# Antibody substitutions against a DjlA N-terminal domain-containing protein

The target is a co-chaperone DjlA N-terminal domain-containing protein from Bacteroidota.

Target sequence: MLTSRPFWDGIGGLAYAFAKADQNISPEEMRAFAEKIEKSFRHIPTNFPGRAEAILQLFYTLDYPPEKAYAEALQNLSTVKEEVRNYRFDILDVFRTVIGADGLLHPKEEEFLRRLDADLARISE

Starting antibody Fv, numbered sequentially along each chain: VH: QVHLEESGGGLVKPGGSLRLSCVASGFTFSNYLMSWIRQAPGKGLEWLSYILSSGGSTSNADSMKGRFTISRDNARSSLYLQVHSLRVEDTAVYYCARFPSKTSSSSKLEEHWGQGTLVTVSS VL: QSALTQPPSASGTPGQRVTISCSGSSSNIDRDFVHWYQQLPGTAPKLLIYSISKRASGVPDRFSGSRSGTSASLAISGLRSEDEADYYCAAIDLDQVMLVFGTGTKVTVL

Predicted starting complex, target first:
């Protein structure tokens, strides 16, 4: 299933909200994270390559509010419910893999994944 | 200390081309988003384009679509703006800027601009 | 850009408070996320206020930002001669994923 612009704006906003939750992520760490997000989502067909990375890096650069980014990401995803239904578990698997790269999930990372799982389930019903 | 130095401006005829350059020092260039902004004489600021730290995905102002190409060389700590099909209305000071970011020693945003390079398109 | 409109000028005498508005009606402009820049004559712009109301490094507290409804505002209290400059708001165009500047306001100190 080909994915649309609101899908990737959603992914970019979610990635940003994770990266900024309770952390002062450095420019070097943000660069590495953004590249990992872009690579990890390459298996999903799209007309909008690189858009999630662009959102993520722009929001980081401008110090965009992370809770606003999360809420707006859910709004974007809610406009493309069929794409979310089709790729919900791919989204969760990518974030779980990227977040847990050291093999351990910290309590705040587990909370983010739990919140995301519930919110994507609500969108996809 | 962060320093940005633009070059490549000058006098050019309509329809001509220029390559603007910006050399960065005092920071790890490859970790930052970079941008070009211009200002026509006596006019306001126009955000032209920015480029991701990796050199991927860029965004351009609609007024420049198809005529301007942003690029970077992280190994040379350099940002470029290739400008084609120049018009009289492209006459402006062109600024190189490091997008606002936090430093490891500050919780507040910092940004740095070069002093600009003047492009004059004579008709 | 037509998306963000500022008054073309504002003026005051030393010690007065000057307020500059920034407004737009386009749905793709994030009006809850506005930056302000100061440009002194003959110099590059400088980030002054970010995220509506946060002061950038080195900016004195007589500069403040706020939002009311669909408009953002920059206020300069205790106006000084060195505040004579052009002031620009900026916001994100979410469709294009880029920053856009307002039309600019020239502040004159009388």
């Amino acid at each position: 299933m080909l994915t649309s612009r609101p899908f990737w704006d959603g992914i970019g906003g979610l990635a940003y909200a994770f990266a900024k939750a309770d952390q002062n992520i450095s420019p070097e760490e943000m660069r590495a994270f953004a590249e990992k997000i872009e690579k990890s989502f390459r298996h999903i067909p799209t007309n909008f390559p690189g858009r999630a990375e662009a959102i993520l890096q722009l929001f980081y650069t401008l110090d965009y509010p992370p809770e606003k980014a999360y809420a707006e990401a859910l709004q974007n995803l809610s406009t493309v419910k069929e794409e979310v239904r089709n790729y919900r578990f791919d989204i969760l698997d990518v974030f779980r893999t990227v977040i847990g790269a050291d093999g351990l999930l910290h309590p705040k990372e587990e909370e983010f994944l739990r919140r995301l799982d519930a919110d994507l389930a609500r969108i996809s019903e | 200390q962060v320093h940005l130095e633009e070059s490549g401006g000058g006098l050019v005829k309509p329809g001509g081309s220029l390559r603007l350059s910006c050399v960065a020092s005092g920071f790890t260039f490859s970790n930052y988003l970079m941008s070009w902004i211009r200002q026509a004489p006596g006019k306001g600021l126009e955000w032209l384009s920015y480029i991701l730290s990796s050199g991927g995905s860029t965004s351009n102002a609609d007024s420049m679509k198809g005529r301007f190409t942003i690029s970077r060389d992280n190994a040379r700590s350099s940002l470029y703006l290739q400008v084609h099909s120049l018009r009289v209305e492209d006459t402006a000071v062109y600024y190189c800027a490091r997008f606002p970011s936090k430093t490891s020693s500050s919780s507040k945003l910092e940004e740095h601009w070069g002093q600009g390079t003047l492009v004059t398109v004579s008709s | 850009q037509s998306a963000l409109t500022q008054p073309p000028s504002a003026s005051g005498t030393p010690g007065q408070r000057v307020t500059i508005s920034c407004s737009g009606s386009s749905s793709n402009i994030d009006r809850d996320f506005v930056h302000w820049y100061q440009q002194l004559p003959g110099t590059a712009p400088k980030l002054l206020i970010y995220s509506i109301s946060k002061r950038a490094s080195g900016v004195p507290d007589r500069f403040s930002g706020s939002r009311s409804g669909t408009s953002a505002s920059l206020a300069i209290s205790g106006l000084r001669s060195e505040d004579e400059a052009d002031y620009y708001c900026a916001a994100i165009d979410l469709d294009q994923v880029m920053l856009v500047f307002g039309t600019g306001t020239k502040v004159t100190v009388l």

All structures and binding outcomes here are computed predictions, with no affinity measurements behind them.

## CDR-H2 and CDR-L3

Problem: How does H:S53T stack up against the starting design? (H: and L: mark the antibody's heavy and light chains; unprefixed residues are the target's.)

Solution: Ahead of it in predicted binding, so it becomes the current lead. Threonine keeps serine's Arg31 contact and hydrogen bonds to Gln57, and now also packs against Gln57, probably helped by its extra methyl. Neighbouring H:Ser54 gains a hydrogen bond to Glu53.

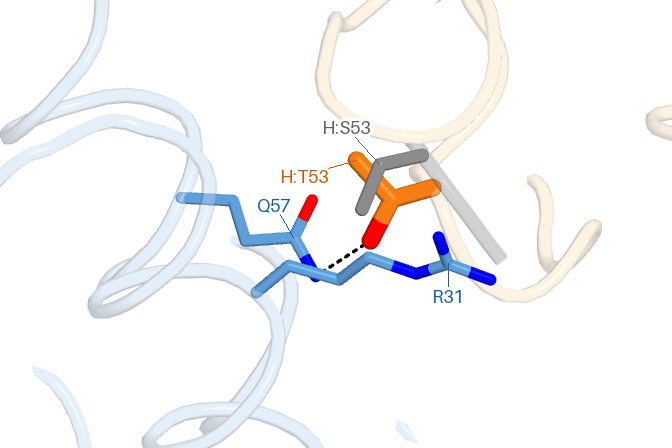
H:S53T beside Arg31 and Gln57, with the old side chain gray, the new one orange and target residues blue. Here and below, any dashes link polar atoms that lie close in one sampled model; only those that persist from model to model count as bonds in the text.

Problem: How would you rate L:I92L?

Solution: Most likely neutral for predicted binding, so the current lead stays. This CDR-L3 position keeps Phe59 and Tyr64 while trading Leu62 for Leu58, apparently an even hydrophobic exchange.

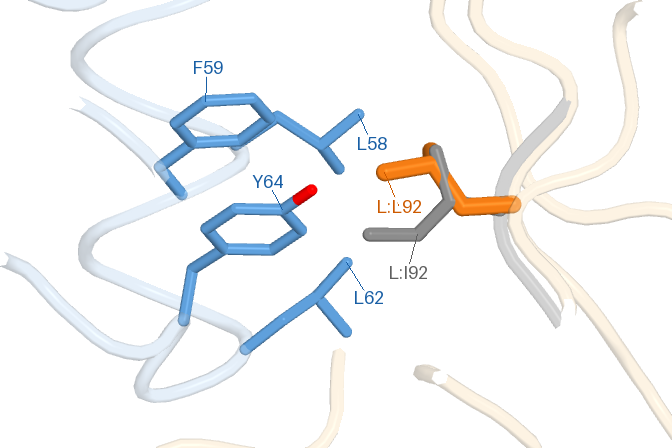
L:I92L with Leu58, Phe59, Leu62 and Tyr64.

Problem: Is the variant with H:F99Y and L:V97E a stronger binder?

Solution: No, it is predicted to be far weaker, and is dropped. H:Tyr99 keeps phenylalanine's Leu58 and Thr61 contacts and adds Leu62. L:Glu97 abandons valine's Ala54, Ile55 and Leu58 for salt bridges with Arg5 and Arg51. Exposed charge pairs may repay lost hydrophobic packing poorly, though either substitution could be responsible.

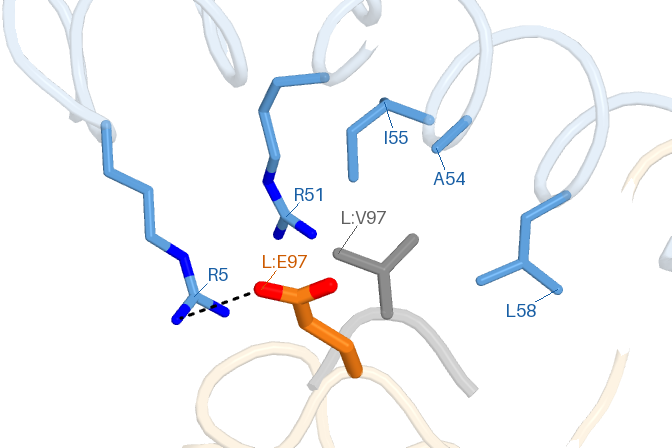
L:V97E with Arg5, Arg51, Ala54, Ile55 and Leu58.

## The heavy-chain loops

Problem: How does H:S105P compare with the current lead?

Solution: Roughly level in predicted binding, and it is not kept. The CDR-H3 serine has no lasting target contact; proline reaches Asn24, seemingly too peripheral to matter.

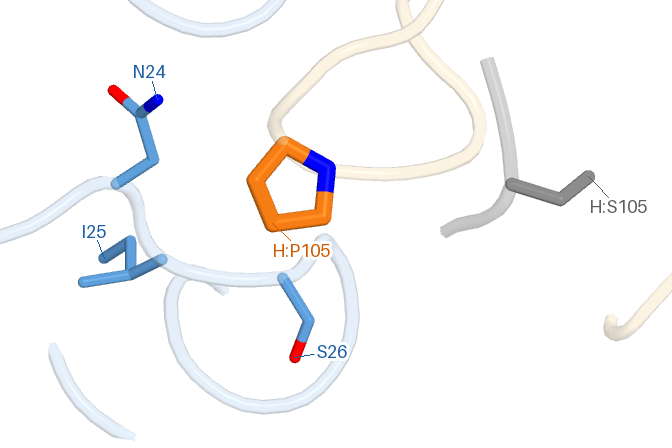
H:S105P near Asn24, Ile25 and Ser26, with the old binder overlaid on the new pose.

Problem: What is your verdict on H:T58R?

Solution: Beneficial for predicted binding, and it becomes the current lead. Arginine preserves this CDR-H2 position's Ala54 contact but brings a positive charge near Arg51, which would normally repel it. The contacts do not explain the gain.

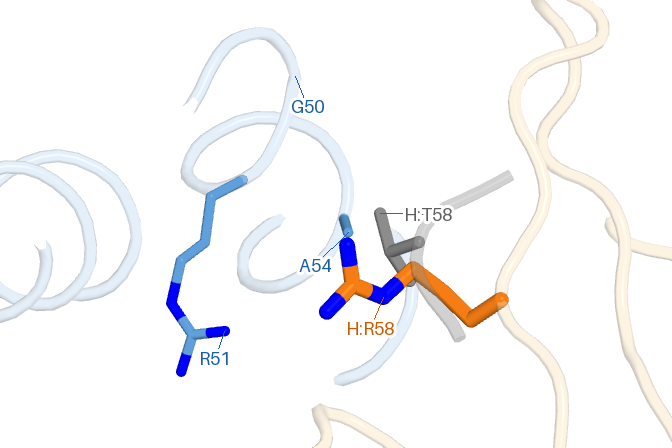
H:T58R with Gly50, Arg51 and Ala54.

Problem: Does H:P100Q make a stronger binder?

Solution: No, a much weaker one is predicted, and it is discarded. Proline only grazes Thr61, whereas glutamine presses against Leu62. Elsewhere, H:Ser30 loses its hydrogen bond to Arg31 and H:Tyr32 leaves Pro27. A longer polar side chain may crowd this part of CDR-H3 and unsettle neighbouring loops.

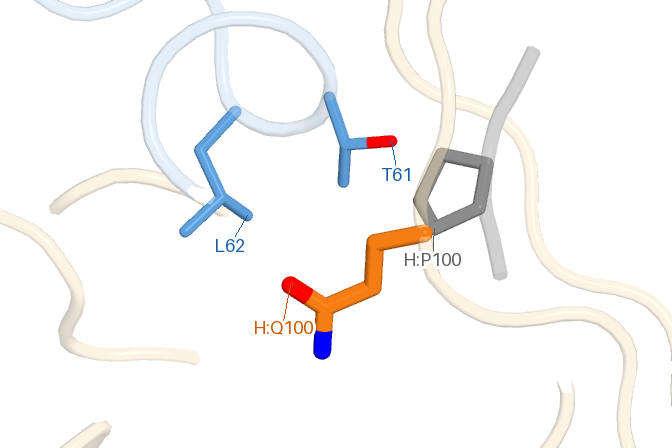
H:P100Q near Thr61 and Leu62, with the old binder overlaid on the new pose.

Problem: How does H:N31G with H:R58G stack up?

Solution: Far behind in predicted binding, so the current lead stays. In CDR-H1, H:Asn31 packs against Pro27 and Glu28 and hydrogen-bonds to Arg31; glycine merely brushes Pro27 and Arg31. H:Gly58 loses Ala54. Lost contact and added flexibility are plausible causes, but the substitutions cannot be separated.

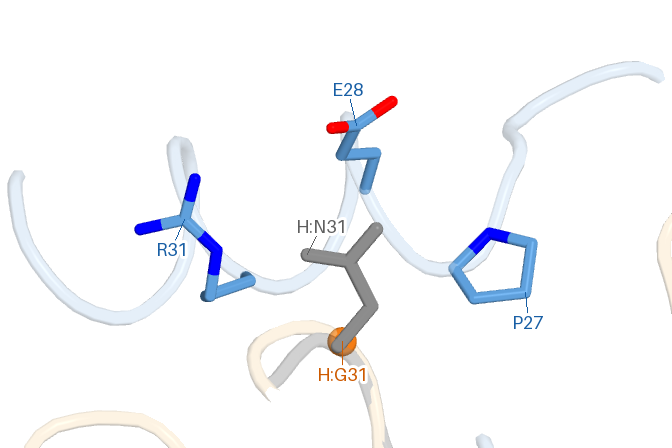
H:N31G with Pro27, Glu28 and Arg31.

## Around Leu62 and the CDR3 loops

Problem: How would you rate L:L94Y together with L:L99S?

Solution: Very harmful to predicted binding, and the pair is dropped. L:Tyr94 retains leucine's Phe59 contact and backbone hydrogen bond to Arg51, but L:Ser99 gives up Leu62. The pose shifts, and heavy-chain packing against Pro27, Glu28 and Gln57 thins. Added bulk, lost hydrophobic surface or both could be the cause.

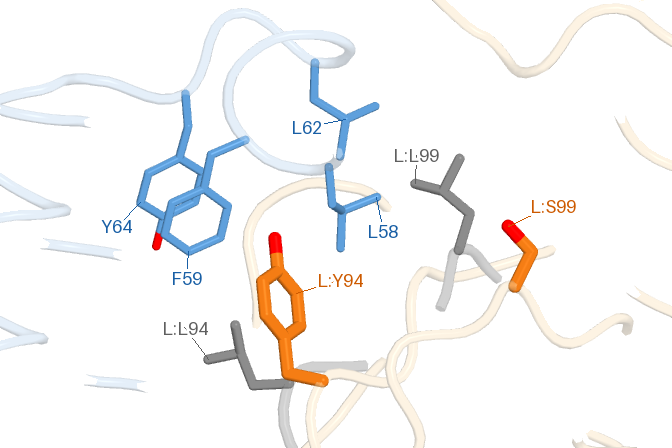
L:L94Y and L:L99S with Leu58, Phe59, Leu62 and Tyr64.

Problem: Is the H:S105T variant a stronger binder?

Solution: No, it is predicted to bind about as well, and is not kept. Neither side chain holds a target contact, suggesting again that this position is tolerant.

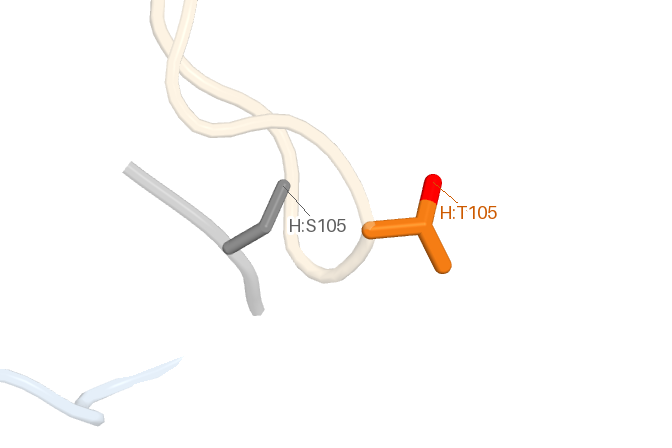
H:S105T with the old binder overlaid on the new pose and no target residue close enough to draw.

Problem: Where does L:I92F stand against the current lead?

Solution: Far behind in predicted binding, so it is discarded. Phenylalanine exchanges isoleucine's Leu62 and Tyr64 contacts for Leu58. Leucine also moves toward Leu58 but keeps Tyr64 and is tolerated, so the rigid ring probably fits this space poorly.

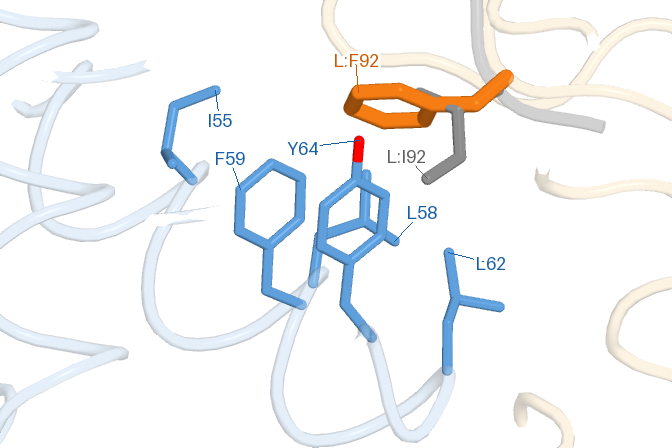
L:I92F with Ile55, Leu58, Phe59, Leu62 and Tyr64.

Problem: What do you make of L:H35S?

Solution: Most likely neutral for predicted binding, leaving the current lead unchanged. Serine loses this CDR-L1 histidine's Leu62 contact. H:Pro100 picks up Leu62 and a backbone hydrogen bond to Thr61, which may compensate.

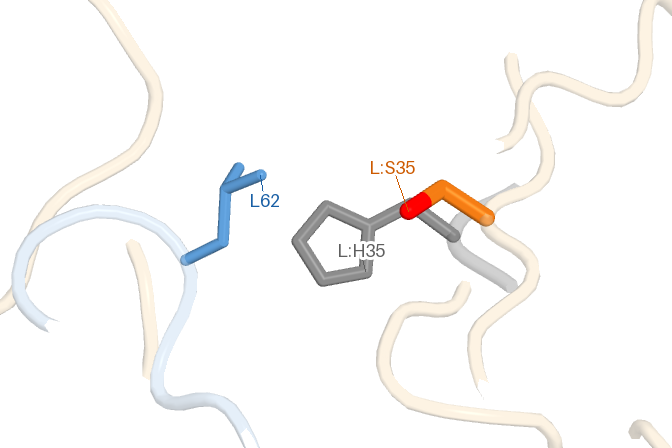
L:H35S beside Leu62.

## The Asp63 loop and the heavy-chain contacts

Problem: Does H:L52N with L:F33I bind more strongly?

Solution: No, the variant is predicted to be weaker, and is dropped. H:Asn52 replaces leucine's packing against Glu53, Ala54 and Gln57 with a hydrogen bond to Gln57, while H:Thr53 loses its backbone bond there. L:Ile33 keeps Leu62 and Tyr64 but misses Asp63 and Pro65, which the ring covers. Reduced coverage at either site could explain the decline.

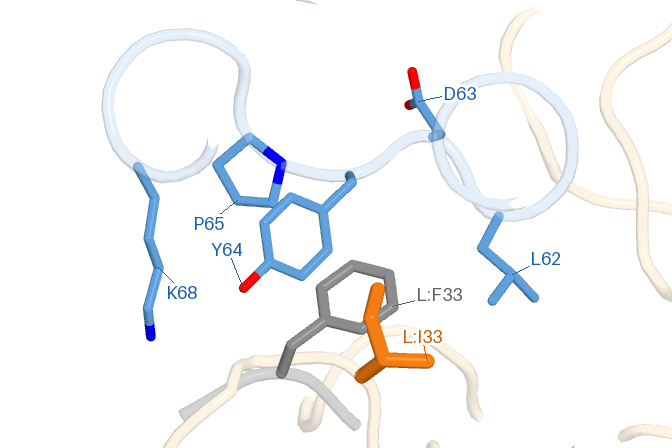
L:F33I with Leu62, Asp63, Tyr64, Pro65 and Lys68.

Problem: How does H:S54H with H:L109F compare?

Solution: Behind in predicted binding, so the current lead stays. H:His54 keeps serine's hydrogen bond to Glu53 and adds packing against Glu35 and Glu53. H:Phe109 touches Leu62 and Asp63, as leucine does. H:Tyr32 leaves Pro27, but the contacts offer no clear explanation.

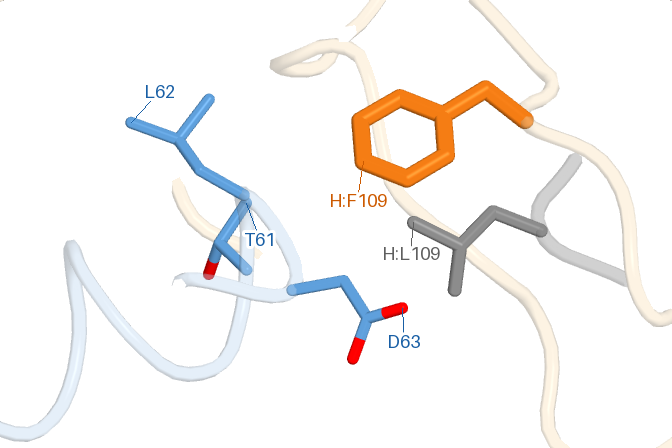
H:L109F with Thr61, Leu62 and Asp63.

Problem: How would you rate H:P100G combined with H:K102R?

Solution: Beneficial for predicted binding, and the variant becomes the current lead. H:Gly100 skims Thr61 and Leu62, while H:Arg102 keeps lysine's salt bridge to Asp63 and its proximity to Lys20. H:Trp47 and L:Val97 gain Leu58, although H:Phe99 leaves Thr61 and L:Leu99 leaves Leu62. Glycine may let CDR-H3 settle where glutamine crowds it, or arginine may pair better with Asp63; neither is tested alone.

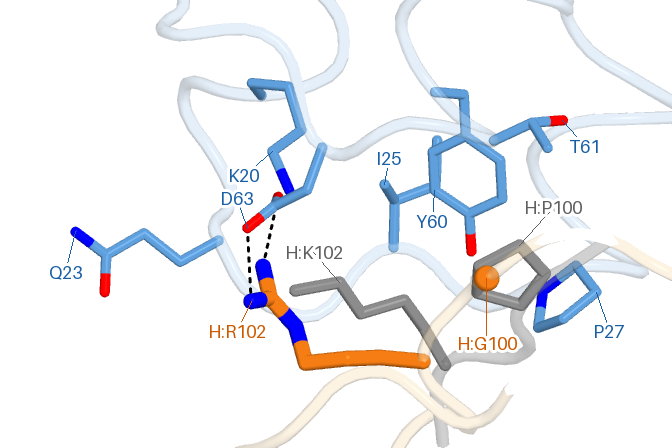
H:P100G and H:K102R with Lys20, Gln23, Ile25, Pro27, Tyr60, Thr61 and Asp63.

Problem: Is the H:S30N variant a stronger binder?

Solution: No, predicted binding is about the same, and it is not kept. Serine's hydrogen bond to Arg31 gives way to a glancing contact, suggesting that this CDR-H1 bond contributes little.

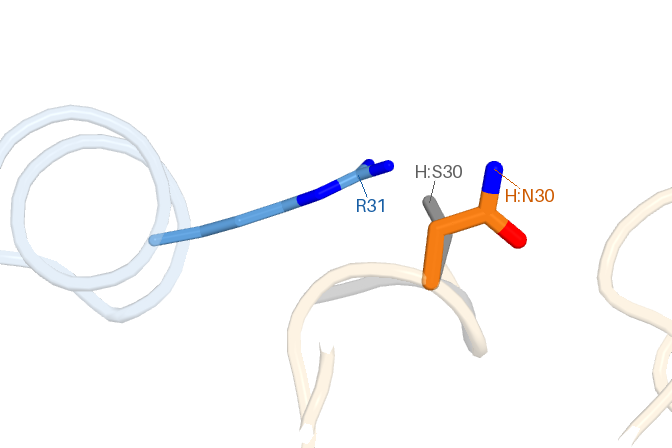
H:S30N beside Arg31.

## What the target wants

The best design carries H:S53T, H:T58R, H:P100G and H:K102R, and is predicted to bind far better than the start.

Final sequence: VH: QVHLEESGGGLVKPGGSLRLSCVASGFTFSNYLMSWIRQAPGKGLEWLSYILTSGGSRSNADSMKGRFTISRDNARSSLYLQVHSLRVEDTAVYYCARFGSRTSSSSKLEEHWGQGTLVTVSS VL: QSALTQPPSASGTPGQRVTISCSGSSSNIDRDFVHWYQQLPGTAPKLLIYSISKRASGVPDRFSGSRSGTSASLAISGLRSEDEADYYCAAIDLDQVMLVFGTGTKVTVL

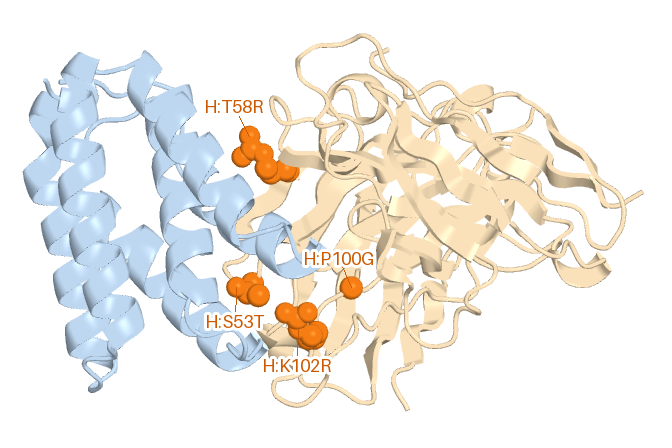
The final complex, with the target pale blue, the binder pale orange and side chains that differ from the start as orange spheres.

The predictions favor close hydrophobic cover of the helical face from Ala54 to Leu62 and the adjoining Tyr64. Isoleucine or leucine suits L:92. L:Val97, L:Leu94, H:Leu52 and aromatic L:Phe33 also look worth keeping, though each is changed only in a pair.

Around that core, they favor threonine at H:53, which both packs against and hydrogen-bonds to Gln57, and arginine at H:58, despite nearby Arg51. Glycine at H:100 works alongside arginine at H:102 facing Asp63. The modelled interface also retains H:Asn31 against Pro27 and Glu28, and salt bridges from L:Asp30 and L:Asp32 to Lys68. H:30, H:105 and L:35 tolerate the substitutions tried.

The predictions argue against phenylalanine at L:92, glutamine at H:100 and, less certainly, giving up hydrophobic packing for new salt bridges or hydrogen bonds.